# Fitting a helical minibinder to a Neisseria DUF4156 protein

This site on a DUF4156 domain-containing protein from Neisseria poses a problem of mixed chemistry. Its strands display nonpolar side chains among arginines, lysines and a glutamate, so a binder has to cover greasy surface while leaving charges with partners or water.

Target sequence: MKYTLLTITGAFFLLSACSSHTYIKTGKPEDIAQIKHICIIPNSKSTPATYHQNLAASLSAKGISSETVTLGDSRLYTPECKYNLRYHSTGNTKQIKKIAVLIRTPQYEVRRVKYTIKNSNDTIDQQTDAVVNLLLAH

Starting 78-residue minibinder: QSSSEEEERRLLLALFQRYEEEYDRIFAKMMESDNGSTSEQWQRLRRGMARFLRRRRRGSSSLEELTEEFLEVLRRLQ

The two are predicted to dock like this:
């Protein structure tokens, strides 16, 4: 009976180690605590097409307001949009498979996260919260 | 109110549109990379836009001259 328990424990650790892969690069970490508002640039090449709404909801839950600003809009270069968010995702309305997300200013990158999800039962909202937590960690 | 102000606004919007399209193309390449291999293109693009915005704010050069310089940056990224 002792060997059965050890086998189960080993399987749990291996499963956790292979479930996802995350890449993070931080350009300017001191800005993260100052972010109060983010201008989200919708990406027509991303799936689901509504994914910017999931990002906005997750940001709102963390006290960060957002608005959608069309790609190429000059508002991206105003103080109100000092921080903008770009993303590229693959998936559907129930789950994403991959997401790359970036917070930047016109002059510099604050942080980018690439998150690849494998063999997960998480909902799209849980996945989005995980990504946003990594994006805003300080 | 003047037609030259409106033309300047249209030029800026067209320039920003091209900048954001190039930025989006480079960012999409990051989805395919596990490291920062696209980082140099990002640095060049971002530095070019930062220079453009800084010099425009100072007013030391004409918009036409600044636009031409930035279009050269965009061309070299393709």

All structures here, and all verdicts on whether binding rises, falls or holds, are computed rather than measured. Each mutant is built from and compared with the working design, the best one so far.

## The center of the strand surface

What do L13→M and Y23→K in the binder's first helix do?

They are predicted to weaken binding. L13 originally rests on target S74, and Y23 on target R86, L102 and R104. A lysine between those arginines may be repelled, but the mutant cannot be placed reliably, so its contacts are unknown.

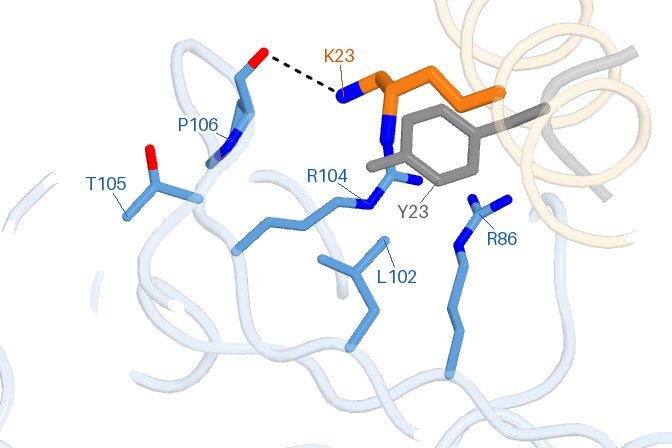
Y23→K beside target R86, L102 and R104, with the old side chain gray, the new one orange and target residues blue. Each close-up shows one of several predicted models, with close polar atoms joined by dashes; the discussion ignores those that don't recur across predictions.

How does the binder fare with F27→L in the first helix and W42→F in the second?

It is expected to be a much stronger binder, and both mutations enter the working design. L27 keeps target R86, Y87, A100 and L102 while releasing H88 and V101; F42 still meets target L102 and R112. Hydrogen bonds appear from binder Y19 to the target P106 backbone and from binder S39 to target Y23. Smaller nonpolar groups may let the helices settle better, though neither mutation can be credited alone.

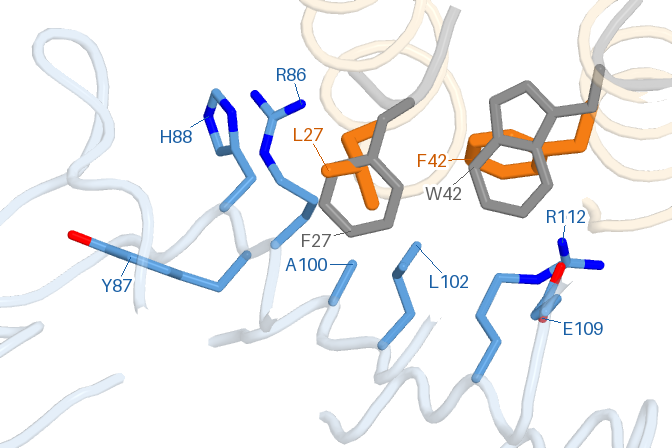
F27→L and W42→F with target R86, A100, L102 and R112.

What follows from pairing Y23→L with L27→F?

The mutant is predicted to bind far worse. Position 23 trades target L102 for R86, while F27 leaves target R86 and reaches H88 and V101. Binder Y19 loses its hydrogen bond to target P106, suggesting that the redistributed bulk shifts the first helix.

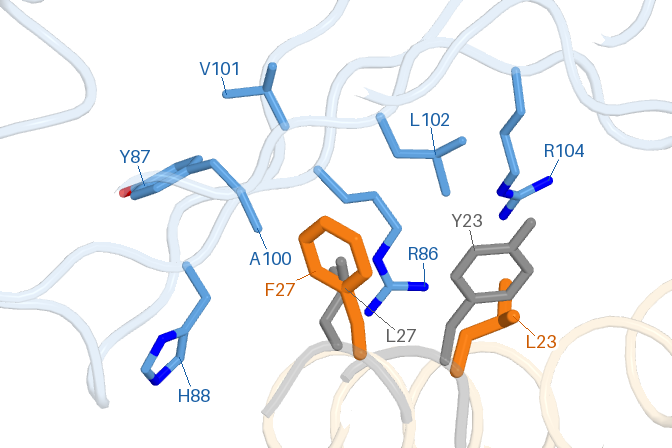
Y23→L and L27→F with target R86, H88, L102 and R104.

What about Y23→F with A28→V?

This pair is expected to reduce affinity sharply. F23 still lies against target L102 and R104, and V28 makes fuller contact with target H88. However, binder L27 loses target L102, and binder M30 and S39 both lose target Y23. Either the missing hydroxyl or the branched valine could disturb the fit.

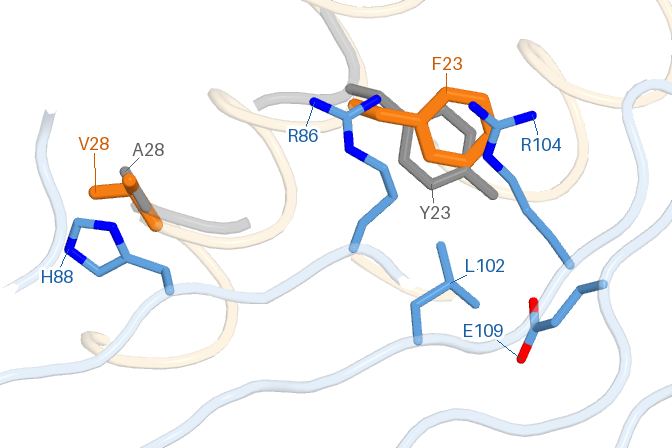
Y23→F and A28→V with target H88, L102 and R104.

## Along the first helix

Does shortening two polar side chains, Q17→D and E21→D, matter?

Yes, binding is predicted to weaken. Q17 sits against G72 in a target loop, which D17 only grazes, and position 21 loses its faint contact with target L71. Binder S39 also loses its hydrogen bonds. Aspartate's short reach and low helix preference may both contribute.

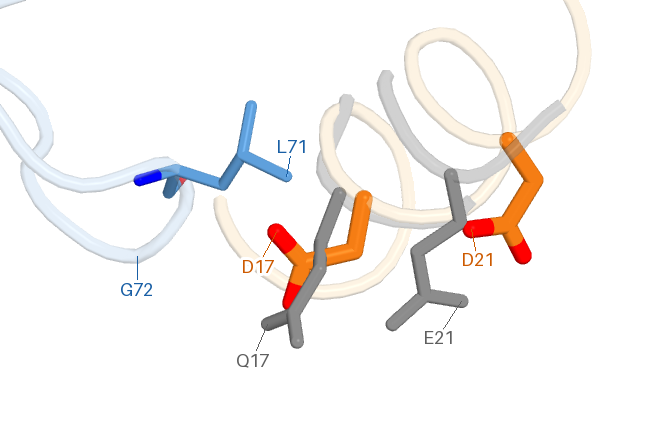
Q17→D and E21→D beside target L71 and G72.

How do F16→Y and L27→F affect binding?

The result is expected to be a weaker binder. Either ring at 16 meets target Y77. F27 adds target H88 and V101, but binder M30 loses its packing against target K114, and binder S39 its bond to target Y23. Extra local contact may come at the neighbors' expense.

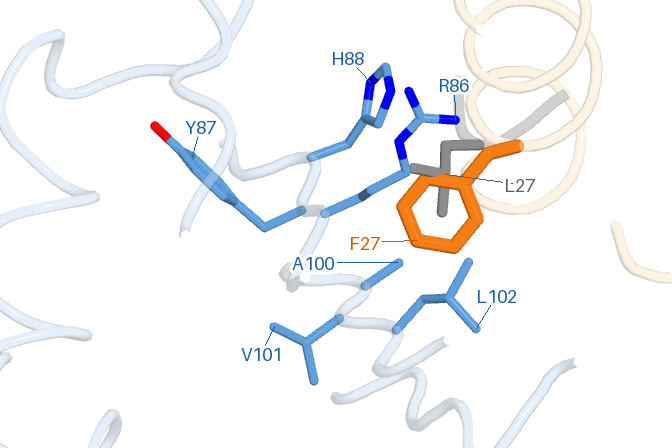
L27→F among target R86, H88, V101 and L102.

What happens with L27→H and M31→I?

They are predicted to weaken binding greatly, and no dependable bound arrangement emerges. In the working design, L27 covers target A100 and L102, while M31 spans target H88, S89, K98, I99 and A100. Polar histidine may suit this patch poorly, and branched isoleucine may lack methionine's flexible reach.

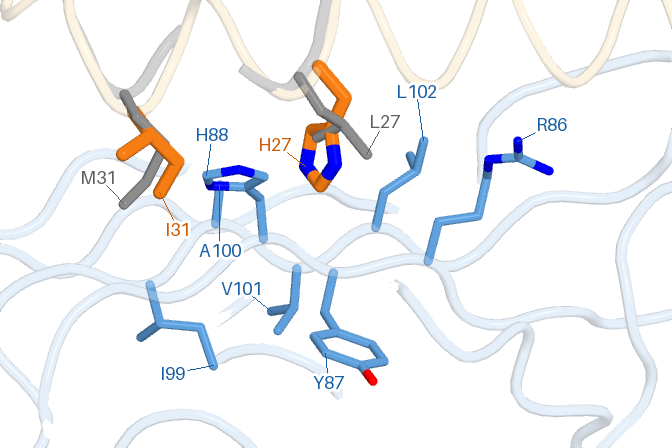
L27→H and M31→I with target H88, I99, A100 and L102.

## Where both helices meet the strands

What is the effect of an acid on each helix, M30→D and S39→E?

They are expected to reduce affinity. Both form salt bridges with target R112, and D30 also pairs with target K114. In exchange, M30's packing on target Y23 and S39's hydrogen bond to it disappear, and binder F42 leaves target L102. The new charge pairs apparently do not repay those losses.

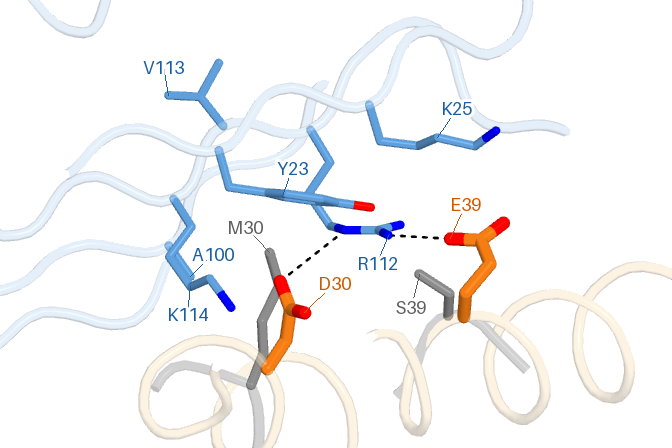
M30→D and S39→E with target Y23, K25, R112 and K114.

How does a mutant carrying M31→F and F42→W compare?

It is predicted to bind much worse. F31 keeps methionine's partners and adds target T90, while W42 swaps target R112 for E109. Binder L27 loses target L102, and binder M30 its backbone hydrogen bond to target K114. One or both larger side chains may displace their neighbors.

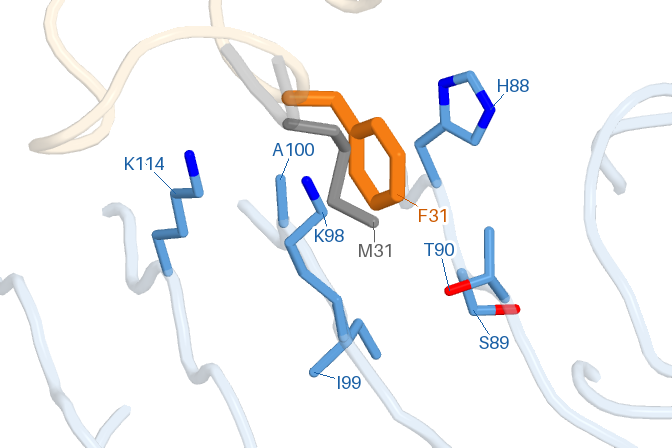
M31→F with target H88, T90, K98 and K114.

## The target's helix and nearby charges

What do F16→N and L53→Y bring?

They are predicted to weaken binding. N16 still touches Y77 on the target's helix, but offers less nonpolar surface than a phenyl ring. On the binder's second helix, Y53 gives up leucine's contact with target Q107 and finds no lasting replacement. Either change could be responsible.

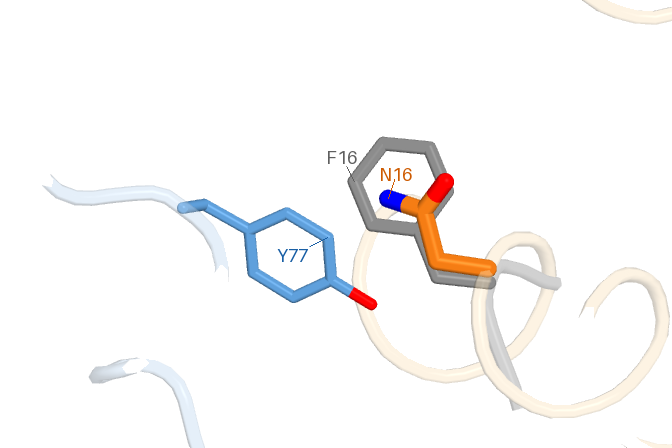
F16→N beside target Y77.

How does the design respond to L13→T and E20→Q?

It is expected to be a far weaker binder, with no trustworthy model of the complex. Beforehand, L13 touches target S74, while E20 hydrogen-bonds to target Y77 and forms salt bridges with target R86 and R104. Glutamine has a similar size but no charge, a plausible cost beside arginines, although threonine may share the blame.

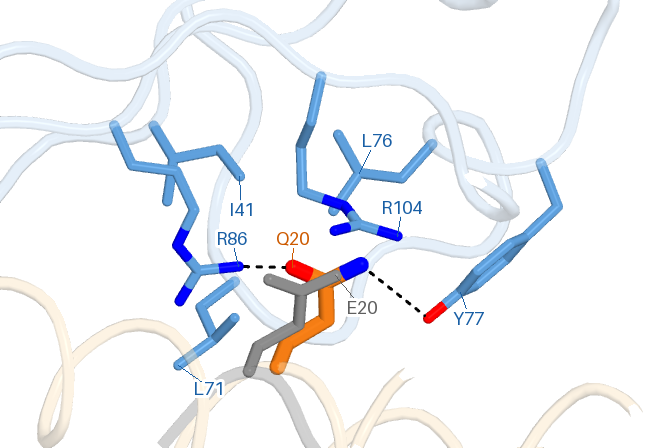
E20→Q with target L71, Y77, R86 and R104.

And E20→F together with D24→Q?

These are expected to reduce affinity greatly. The mutant's placement is uncertain, but it lacks both the acid at 20 and the one at 24 that pairs with target R86. This probably leaves the target's arginines without countercharges.

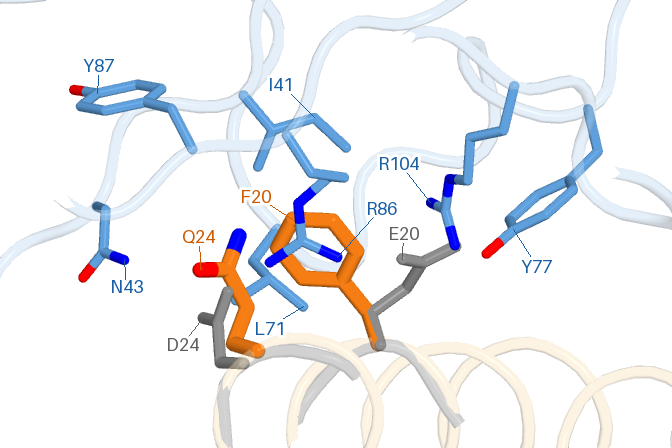
E20→F and D24→Q, laid onto the earlier design's pose, with target Y77, R86 and R104.

What comes of rearranging charge through E21→K and A28→E?

The mutant is predicted to bind worse. Position 21 only brushes target L71 either way. E28 gains a salt bridge to target K45 and leans on target H88, yet binder S39 loses target Y23 and binder F42 loses target L102. Again, a new charge pair seems not to offset a disturbed fit.

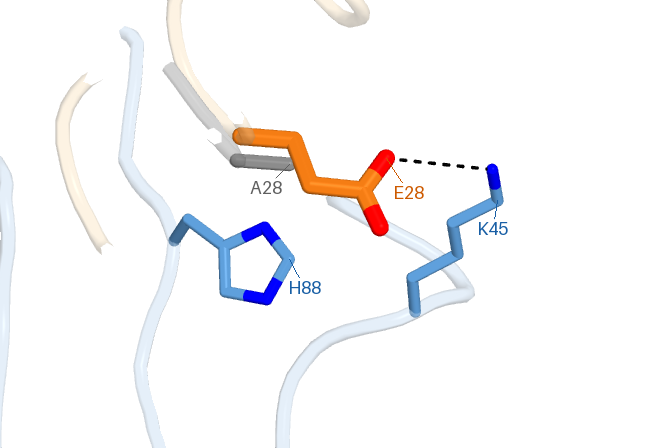
A28→E with target K45 and H88.

## The strands and their flanking loops

What if two residues trade places, as L27→F and F42→L?

The swap is predicted to weaken binding. F27 reaches the same target residues as leucine, whereas L42 loses target L102 and scarcely reaches R112. A ring on the first helix does not appear to replace one on the second.

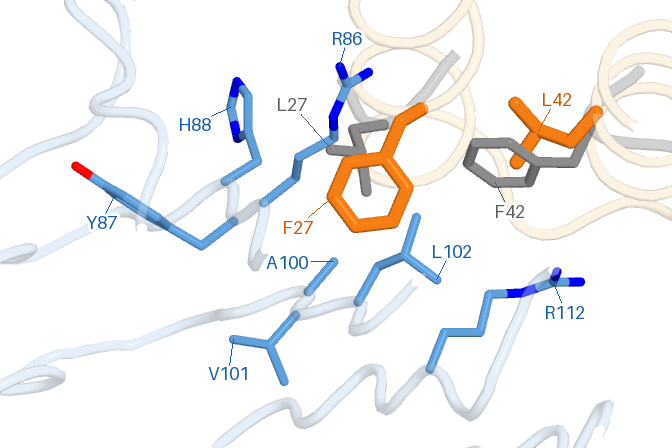
L27→F and F42→L with target A100, L102 and R112.

Where do E20→D and R46→F lead?

They are expected to enhance affinity greatly, and both join the working design. D20 gives up target R86 but keeps the salt bridge to target R104 and the hydrogen bond to target Y77, adding one to the target G72 backbone. Binder D24 still pairs with target R86.

On the second helix, R46 pairs with target E109 but lies near the like charge of target R112. F46 instead spreads across target L102, R104, Q107, Y108 and E109. Less repulsion, broader packing and a closer fit to the loop may all help, but their shares cannot be separated.

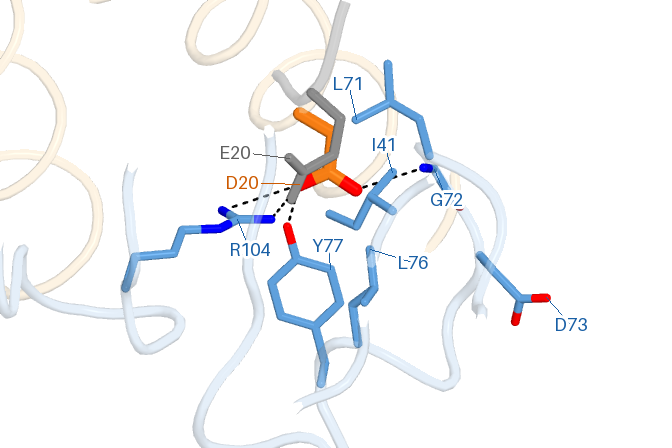
E20→D with target L71, G72, Y77 and R104.

What results from Q17→R with M31→F?

Predicted binding is about unchanged, so the working design stays. R17 loosens contact with target G72. F31 adds target T90 and backbone hydrogen bonds with target K98 and K114, while binder D24 loses one with target H88. Gains and losses may cancel. Since F31 is tolerated here, W42 becomes the likelier cause of their earlier joint setback, though the surrounding sequence differs.

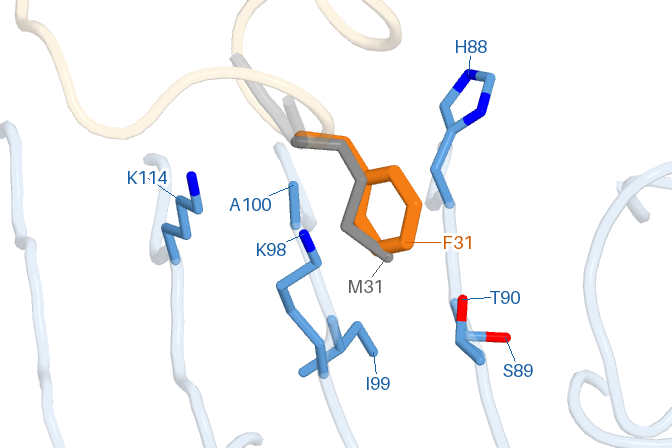
M31→F beside target H88, T90, K98 and K114.

How do F16→H and Y19→L play out?

The mutant is predicted to bind far worse. H16 retains contact with target Y77, but L19 loses tyrosine's packing on target Y77 and P106 and its hydrogen bond to the P106 backbone. Binder D20 also lets go of target G72. Y19 may brace this region, although histidine could contribute to the loss.

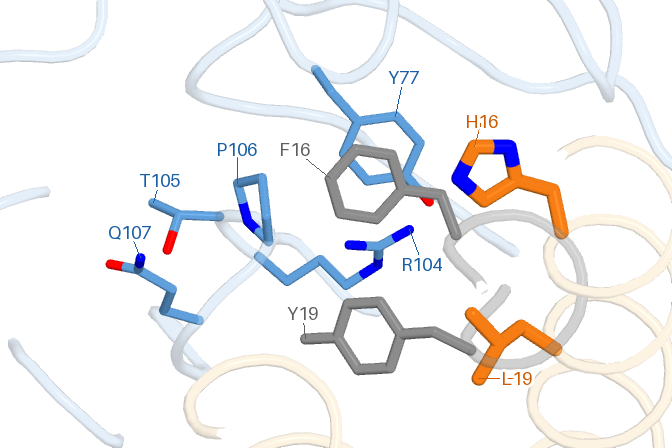
F16→H and Y19→L with target Y77, R104 and P106.

## The whole interface

The best design carries E20→D, F27→L, W42→F and R46→F. Its interface is modelled with confidence, and it is predicted to bind far better than the starting design.

Final sequence: QSSSEEEERRLLLALFQRYDEEYDRILAKMMESDNGSTSEQFQRLFRGMARFLRRRRRGSSSLEELTEEFLEVLRRLQ

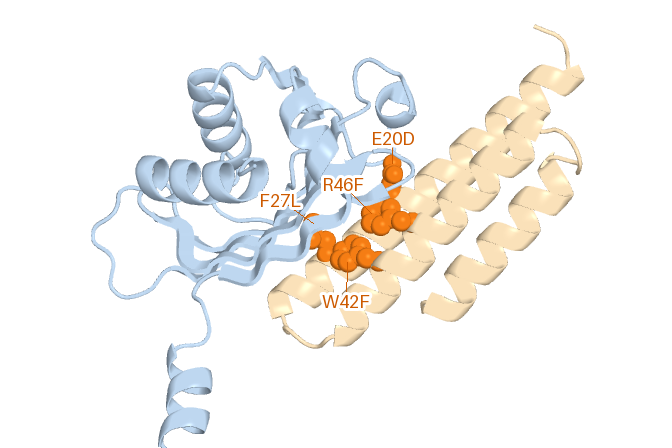
The final complex, with the target pale blue, the binder pale orange and side chains that differ from the start as orange spheres.

Because mutations come in pairs, preferences at single positions are inferences. Over the target's strands, the predictions favor a fitted, largely nonpolar binder surface: tyrosine at 23, leucine at 27, methionine at 30, methionine or possibly phenylalanine at 31, and phenylalanine at 42 and 46.

They also favor acids at 20 and 24, facing target R104 and R86. Around these, binder F16 covers target Y77, binder Y19 bonds to the target P106 backbone, and binder S39 bonds to target Y23 and R112.

The predictions argue against removing those acids, replacing the tyrosines at 19 and 23, putting phenylalanine or histidine at 27, or using tryptophan or leucine at 42. They also disfavor extra salt bridges that cost existing packing and hydrogen bonds.